# Designing a minibinder against a putative porin from Burkholderiaceae

Target, a putative porin protein from Burkholderiaceae: MAGQFQGGTRESVVLRYANDGLNASAAYYNGHDTSPAPGVAPTGVDNNRFIYVGAKYTIHDFSVSASYGNGRNPSHADKVNLDMLSAGIGYRFTPALQVTSAVYYLKDRNVSANKSTAVVLAADYSLSKRTMVYAQVGHVNNRGTMDQMLVYGQPVAPGVGTTAAMIGLRHNF

Starting binder: DHDGLSPELRIDLYFILGDGPPPWEIILTITLTVRDKDGVPILILEIKITVYPDGIKIEIEIDKN

The predicted pose of the binder on its target:
């Protein structure tokens, strides 16, 4: 019964590399025979797939990063095909002060009007080895029916943009 | 010597502006995280206070491993 052994299988591969300021990773996940509805047995034709590649390169006081991901469920009735891109830079102005900025782009490949863009600027200042203060400002733009939130736990209506700023403190005892 | 547990305190203040209701929110979050020697969280206590134009919400969460 060779044709039946693929039911319920999944595949995942994660690759990581770290050397001399370069940190890179890639991941692949594919879940075969996922159930399309409660009570429906897997058939081997329904897939959830996720790919990711990303890298950060640090040289002296400067860093640059980029990542790409795609998530899709090609056999499901509720099609998902989402691209996710990010790029960032960082600079260490002093041993205590680091500033970073990043942009994020999400695109729904199934609906060209559905796009999200976000930008964040962040600063970290170490007061000691155990105490840091930090601040961030950011903006997210949602087009179409996209509803990406800038602050986790604070959902937004489809198509609504958000601007947020924050300041915080972290202390390790 | 602190080889057993590593407590961390975070205090965060957010100011949020949106294009729809609510037009603004202010959030104060106080988080205590205690980690074991391997860096794994074993206790998280969070207090979150959200202020919006017509009310205040207070949430307390405790997660223990």
């Amino acid at each position: 019964m060779a044709g039946q052994f693929q039911g319920g299988t999944r595949e995942s591969v994660v690759l990581r590399y770290a050397n001399d300021g370069l940190n890179a990773s890639a991941a692949y996940y594919n879940g075969h025979d996922t159930s399309p509805a409660p009570g429906v047995a897997p058939t081997g034709v329904d897939n959830n797939r996720f790919i990711y590649v990303g890298a950060k390169y640090t040289i002296h006081d400067f860093s640059v990063s980029a990542s790409y991901g795609n998530g899709r469920n090609p056999s499901h009735a509720d099609k998902v095909n989402l691209d996710m891109l990010s790029a960032g830079i960082g600079y260490r102005f002093t041993p205590a002060l680091q500033v970073t900025s990043a942009v994020y782009y999400l695109k729904d490949r199934n609906v060209s009007a559905n796009k999200s863009t976000a930008v964040v600027l962040a600063a970290d200042y170490s007061l000691s080895k155990r105490t840091m203060v930090y601040a961030q400002v950011g903006h997210v733009n949602n087009r179409g029916t996209m509803d990406q939130m800038l602050v986790y736990g604070q959902p937004v209506a489809p198509g609504v943009g958000t601007t947020a700023a924050m300041i915080g403190l972290r202390h390790n005892f | 010597d602190h080889d057993g547990l590593s407590p961390e305190l975070r205090i965060d203040l957010y100011f949020i502006l949106g294009d729809g209701p609510p037009p603004w929110e202010i959030i104060l979050t106080i988080t205590l995280t205690v980690r074991d020697k391997d860096g794994v969280p074993i206790l998280i206590l969070e207090i979150k206070i959200t202020v919006y134009p017509d009310g205040i919400k207070i949430e307390i969460e405790i997660d223990k491993n």

The structures and outcomes described here are likely but unverified predictions, computed rather than measured.

## Trial 1: Asp12 to Ala and Leu17 to Pro

According to the prediction, this variant binds far worse than its parent (the best design so far, here the starting binder). No reliable complex emerges. In the parent's first strand, Asp12 hydrogen-bonds to target Tyr134 and lies against Met166, while Leu17 pairs its backbone with target Thr163. Alanine cannot make the side-chain bond, and proline, lacking an amide hydrogen, suits strands poorly. Either could be responsible.

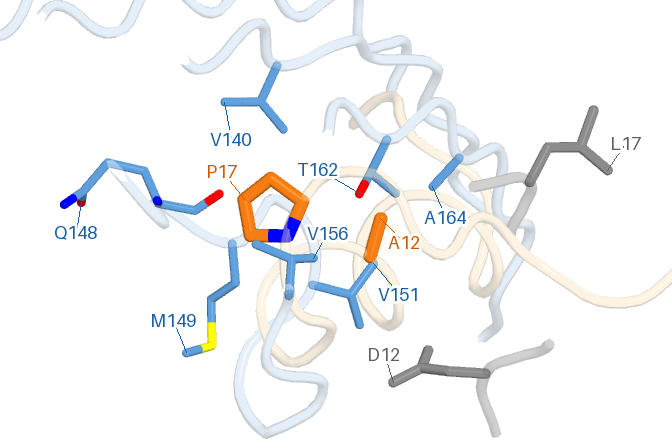
Leu17 to Pro and Asp12 to Ala laid onto the parent's pose near target Val151, Thr162 and Ala164, with old side chains gray, new ones orange and target residues blue. Throughout, dashed lines are the polar contacts of just the one model drawn; the text follows the consensus of the predictions, so the two can differ.

## Trial 2: Thr31 to Ile

Against the parent, this mutation is predicted to leave binding about the same. Neither residue makes steady contact with the target from this spot on the binder's second strand, which probably explains the tolerance. Thr31 stays.

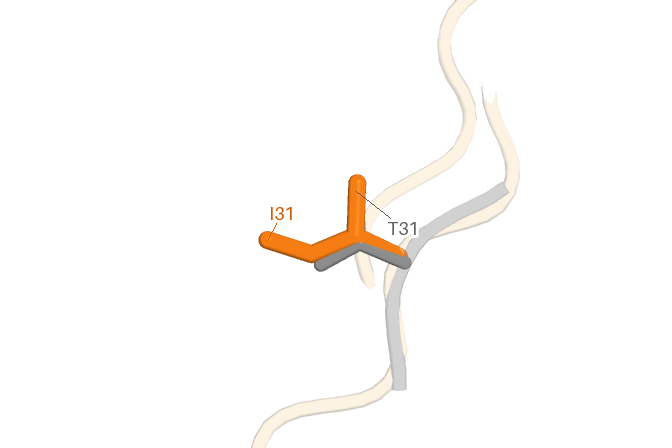
Thr31 to Ile, with no target residue close enough to be drawn.

## Trial 3: Pro7 to Thr and Glu8 to Lys

Under this variant, interaction with the target is expected to be strongly disfavoured, and its placement is uncertain. The parent's Pro7 rests against target Phe173 and shares a backbone hydrogen bond with it, while Glu8 forms a salt bridge with target Arg170. Lysine might repel that arginine, and threonine gives up proline's rigidity, but the two effects cannot be separated.

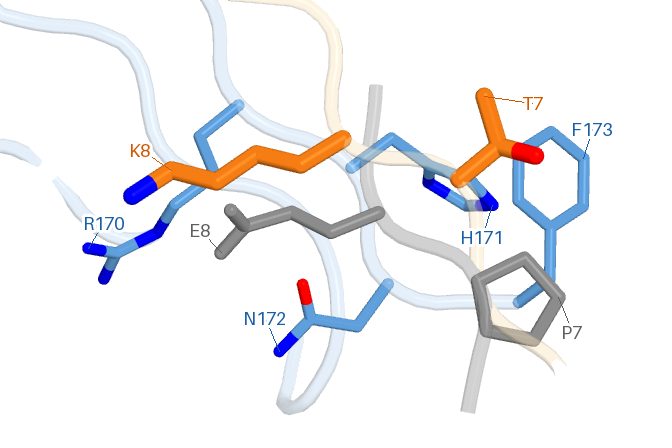
Pro7 to Thr and Glu8 to Lys laid onto the parent's pose beside target Arg170, Asn172 and Phe173.

## Trial 4: Arg10 to Glu and Gly55 to Lys

The prediction has this variant binding better than the parent. Binder Arg10 hydrogen-bonds to target Tyr134 but sits close to the like charge of target Arg170. Glutamate keeps the hydrogen bond and lies against the tyrosine, plausibly relieving the repulsion. Position 55, in the fourth strand, has no steady target contact before or after, although lysine could help through the fold. Both mutations are carried forward.

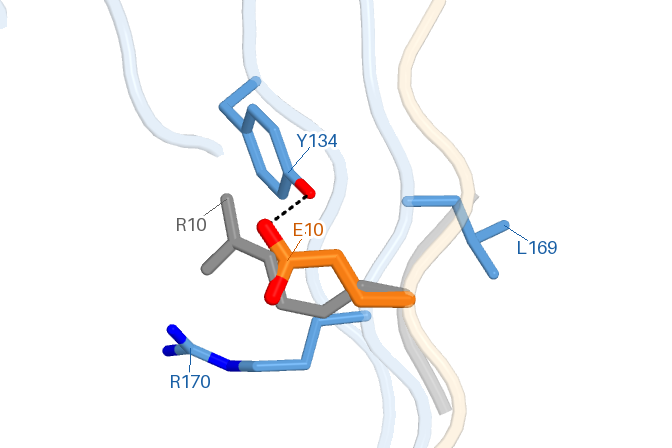
Arg10 to Glu beside target Tyr134, Leu169 and Arg170.

## Trial 5: Glu8 to Ala

This mutation is predicted to leave the binder about as good as the parent. Alanine still touches target Asn172 but loses the salt bridge to Arg170, against which binder Glu10 now settles. The bridge appears dispensable, perhaps because that second glutamate is nearby. The parent keeps Glu8.

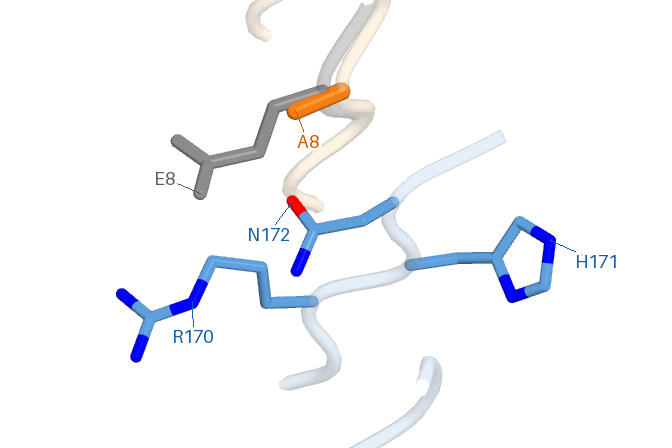
Glu8 to Ala beside target Arg170, His171 and Asn172.

## Trial 6: Ile11 to Asn

With this mutation, binding is expected to be heavily disfavoured, and no dependable complex is found. Binder Ile11 pairs with target Leu169 through the backbone, which asparagine could also do in principle. However, isoleucine is hydrophobic and favours strands, whereas asparagine is polar and often prefers turns. The mutation probably destabilises the strand that presents those backbone groups.

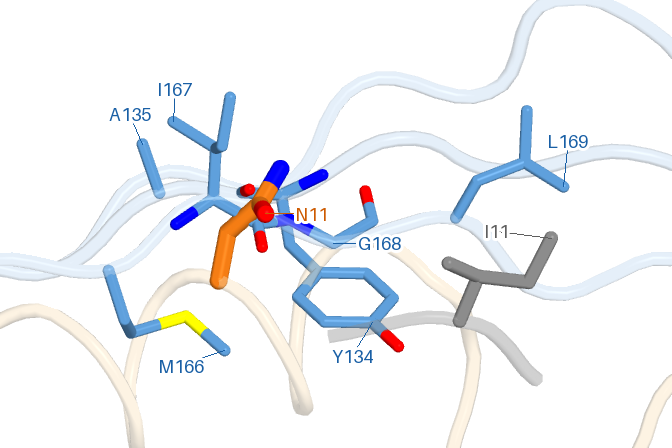
Ile11 to Asn laid onto the parent's pose near target Ile167, Gly168 and Leu169.

## Trial 7: Glu10 to Leu and Leu17 to Ile

According to the prediction, this variant binds much as the parent does, and it is not adopted. Leu10 gives up the hydrogen bond to target Tyr134 and leans against Arg170, while Ile17 preserves the backbone pairing with target Thr163. That a neutral residue serves at position 10 suggests that avoiding positive charge matters more there than supplying negative charge.

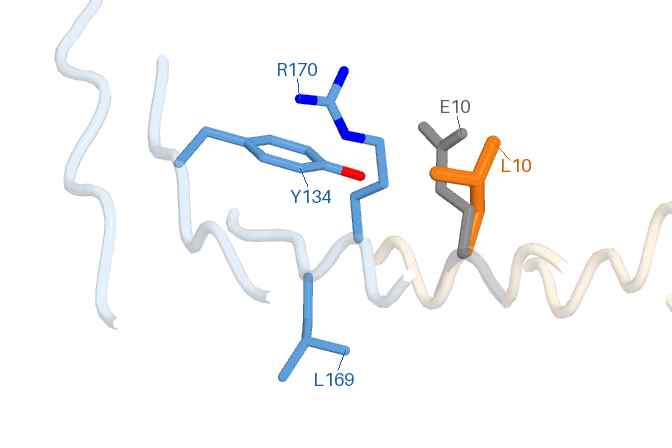
Glu10 to Leu beside target Tyr134, Leu169 and Arg170.

## Trial 8: His2 to Val and Thr50 to Tyr

Against the parent, these mutations are predicted to give a poorer binder. Position 2, in a loop, makes no steady target contact. Position 50, in the third strand, only grazes target Gln154 with either side chain, yet binder Glu25 and Lys48 both lose their hydrogen bonds to that glutamine. The bulky tyrosine may disturb this polar cluster, though a contribution from Val2 cannot be excluded.

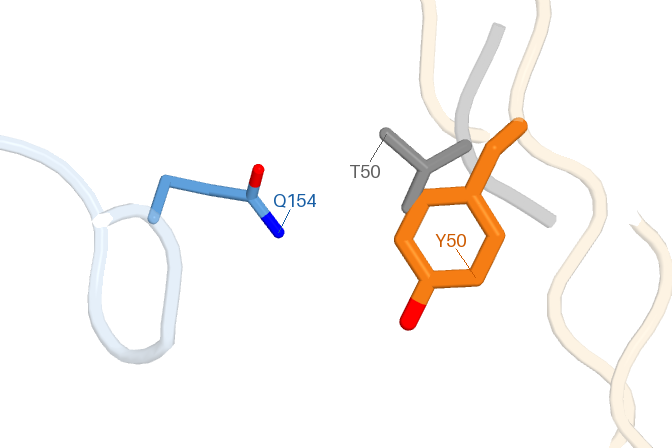
Thr50 to Tyr beside target Gln154.

## Trial 9: Glu8 to Arg and Gly20 to Ile

Under this variant, the interaction is expected to be strongly disfavoured, with no trustworthy binding arrangement. Arg8 replaces the salt-bridge partner of target Arg170 with a like charge. Ile20 replaces a loop glycine that just brushes target Val160, and may restrict the loop's shape. Either change could do harm.

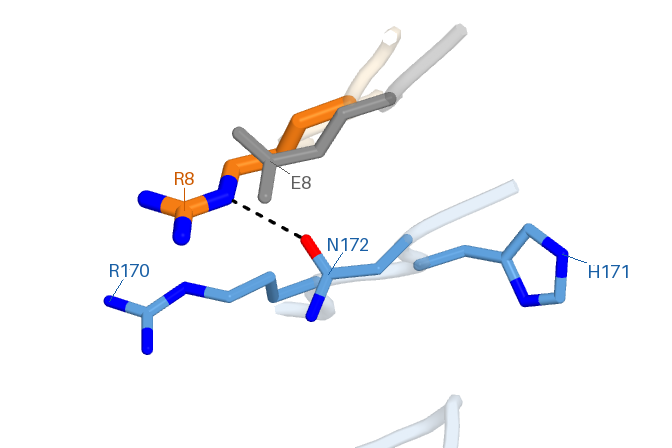
Glu8 to Arg beside target Arg170, His171 and Asn172.

## Trial 10: Pro7 to Thr and Gly20 to Ile

The prediction has this variant binding far worse than the parent. Thr7 retains proline's contacts with target Phe173, and Ile20 nestles against target Val160. Next door, however, binder Asp19 loses its backbone hydrogen bond and packing with target Gly161. This hints that the loop needs glycine's flexibility, without clearing Thr7. Each mutation also accompanied a positive residue at position 8 earlier, so those losses cannot be pinned on charge.

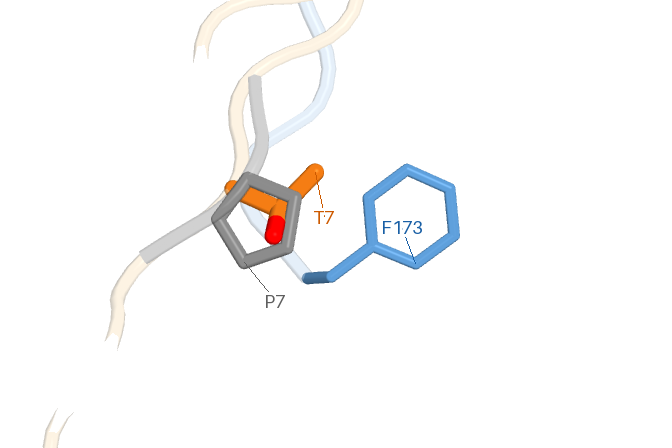
Pro7 to Thr beside target Phe173.

## Trial 11: Asp12 to Gly and Thr50 to Asn

These mutations are predicted to leave a poorer binder than the parent. Gly12 loses the hydrogen bond to target Tyr134, only skims Met166, and may loosen the strand. Asn50 gains a hydrogen bond to target Gln154, but those from binder Glu25 and Lys48 disappear, as they did with Tyr50. The new bond may simply displace existing ones, though neither mutation is tested alone.

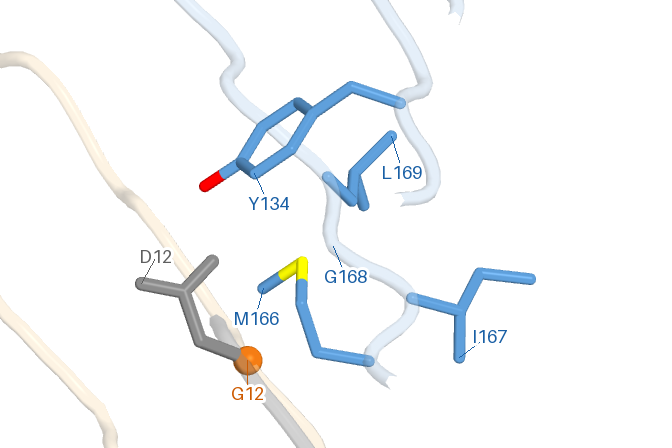
Asp12 to Gly beside target Tyr134, Met166 and Gly168.

## Trial 12: Gly18 to His

With this mutation, interaction with the target is expected to be favoured over the parent's. Gly18, at the end of the binder's first strand, hardly reaches target Gly161 and Thr162. Histidine fits against target Val160 and Thr162 and hydrogen-bonds to the threonine. Binder Asp19 also gains a hydrogen bond to the backbone of target Gly161. A ring with polar nitrogens seems well suited to this partly hydrophobic, partly polar patch. His18 is carried forward.

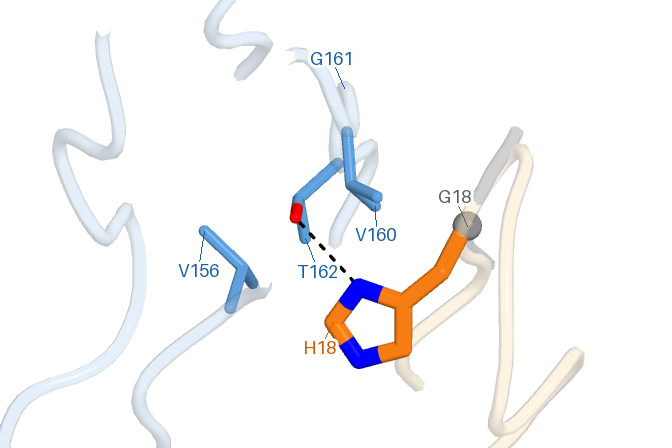
Gly18 to His beside target Val160, Gly161 and Thr162.

## Trial 13: Ser6 to Glu and Asp12 to Asn

According to the prediction, this variant binds about as well as the parent, which is retained. Position 6 has no steady target contact either way. Asn12 reproduces aspartate's hydrogen bond to target Tyr134 and its packing against Tyr134 and Met166. Size and hydrogen bonding therefore seem more important here than charge.

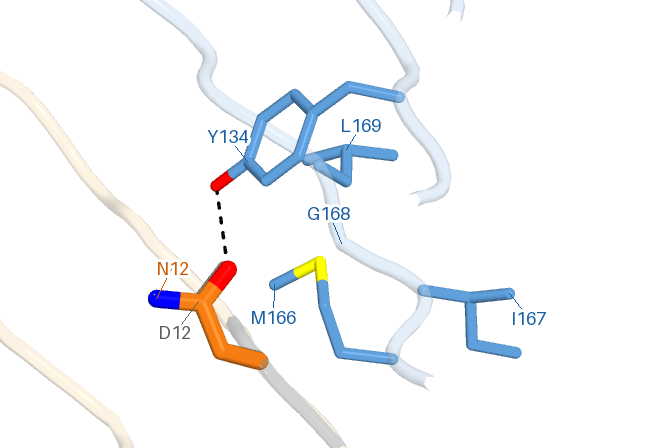
Asp12 to Asn beside target Tyr134, Met166 and Gly168.

## Trial 14: Ile11 to Trp and Leu13 to Lys

Against the parent, this pair is predicted to give a far poorer binder, with no reliable placement. The original residues pair their backbones with target Leu169 and Ile167, and Leu13 also presses against Ile167. Tryptophan may be too large, and lysine brings charge to a hydrophobic contact, but their separate costs are unknown.

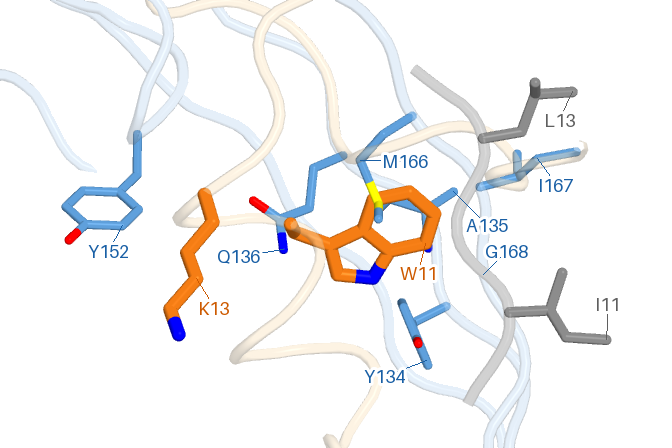
Ile11 to Trp and Leu13 to Lys laid onto the parent's pose near target Tyr134, Met166 and Ile167.

## Trial 15: Leu17 to Pro and Lys64 to Ile

Under this variant, binding is expected to be strongly disfavoured. Pro17 touches target Thr163 and keeps a backbone hydrogen bond to it, but can only accept such bonds. Binder His18 loses contact with target Val160, and Asp19 and Glu25 each lose a hydrogen bond, to target Gly161 and Gln154 respectively. A new salt bridge from binder Glu10 to target Arg170 does not compensate. Position 64 has no steady target contact, so distortion by proline, also present in trial 1, is the likelier cause.

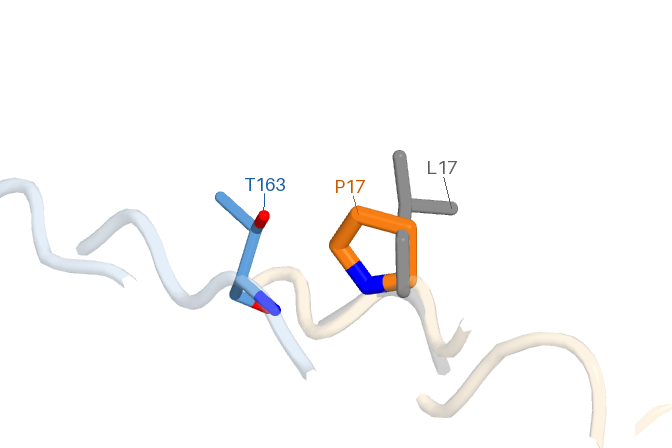
Leu17 to Pro beside target Thr163.

## Trial 16: Leu13 to Glu

The prediction has this variant binding far worse than the parent, and yields no credible complex. Binder Leu13 provides both backbone pairing and hydrophobic contact with target Ile167. Glutamate probably pays a high price for shedding water in this setting. Together with the Lys13 variant, this suggests that neither charge is welcome.

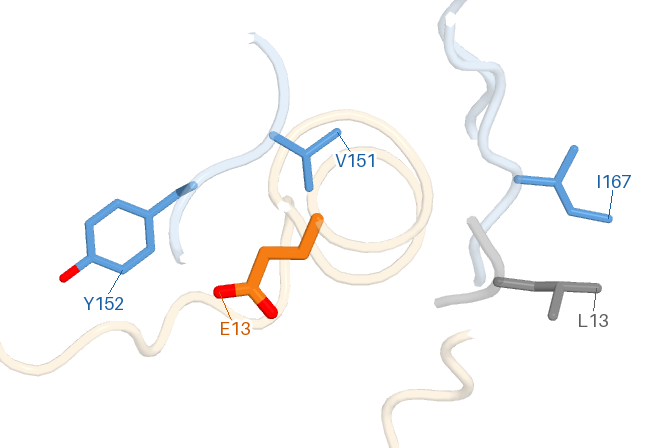
Leu13 to Glu laid onto the parent's pose near target Val151, Tyr152 and Ile167.

## Trial 17: Leu9 to Ala and Phe15 to Ser

These mutations are predicted to leave a far poorer binder than the parent, with no well-defined position on the target. Leu9 and Phe15 pair through their backbones with target His171 and Ala165. Those contacts alone do not explain the loss, but shrinking two large hydrophobic side chains may weaken the strand's support.

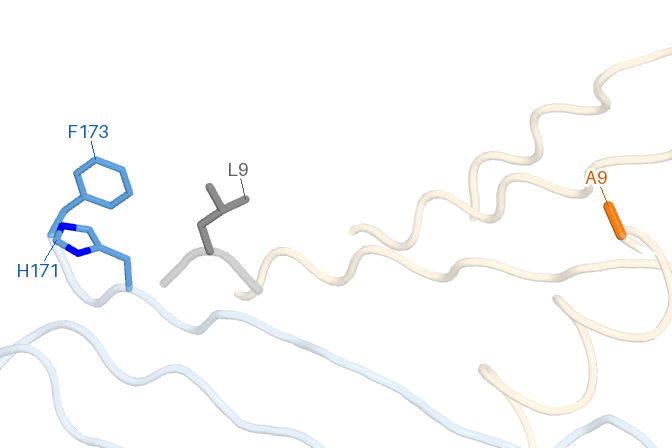
Leu9 to Ala laid onto the parent's pose near target His171 and Phe173.

## The final design

The best design, from trial 12, carries Arg10 to Glu, Gly18 to His and Gly55 to Lys. It is predicted to bind far better than the starting binder, through a confidently modelled interface.

Final binder: DHDGLSPELEIDLYFILHDGPPPWEIILTITLTVRDKDGVPILILEIKITVYPDKIKIEIEIDKN

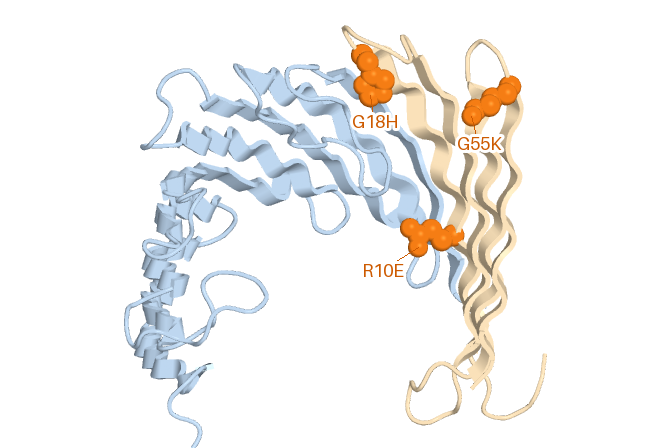
The whole final complex, with the target pale blue, the binder pale orange and side chains that differ from the start as orange spheres.

## What this target wants from a binder

The predictions favour a binder strand that pairs along the target from Phe173 to Gly161, through the backbones of binder positions 7, 9, 11, 13, 15, 17 and 19. Hydrophobic, strand-friendly residues are preferred from 9 to 17 in this series, with the clearest evidence for Ile11 and Leu13.

The intervening binder side chains read the target's surface. Near target Arg170, positions 8 and 10 accept acidic or neutral residues. Position 12 suits aspartate or asparagine, hydrogen-bonded to target Tyr134. Binder Tyr14 and Ile16, never varied, cover target Val151, Met166 and Ala164, and histidine at 18 adds packing and a hydrogen bond at target Thr162. From neighbouring strands, binder Glu25 and Lys48 hold target Gln154.

The predictions argue against asparagine at binder position 11 and charge at 13. Less firmly, because these mutations come in pairs, they disfavour positive charge at 8 or 10, small residues at 9, 12 or 15, proline at 17, and replacing Pro7, Gly20 or Thr50.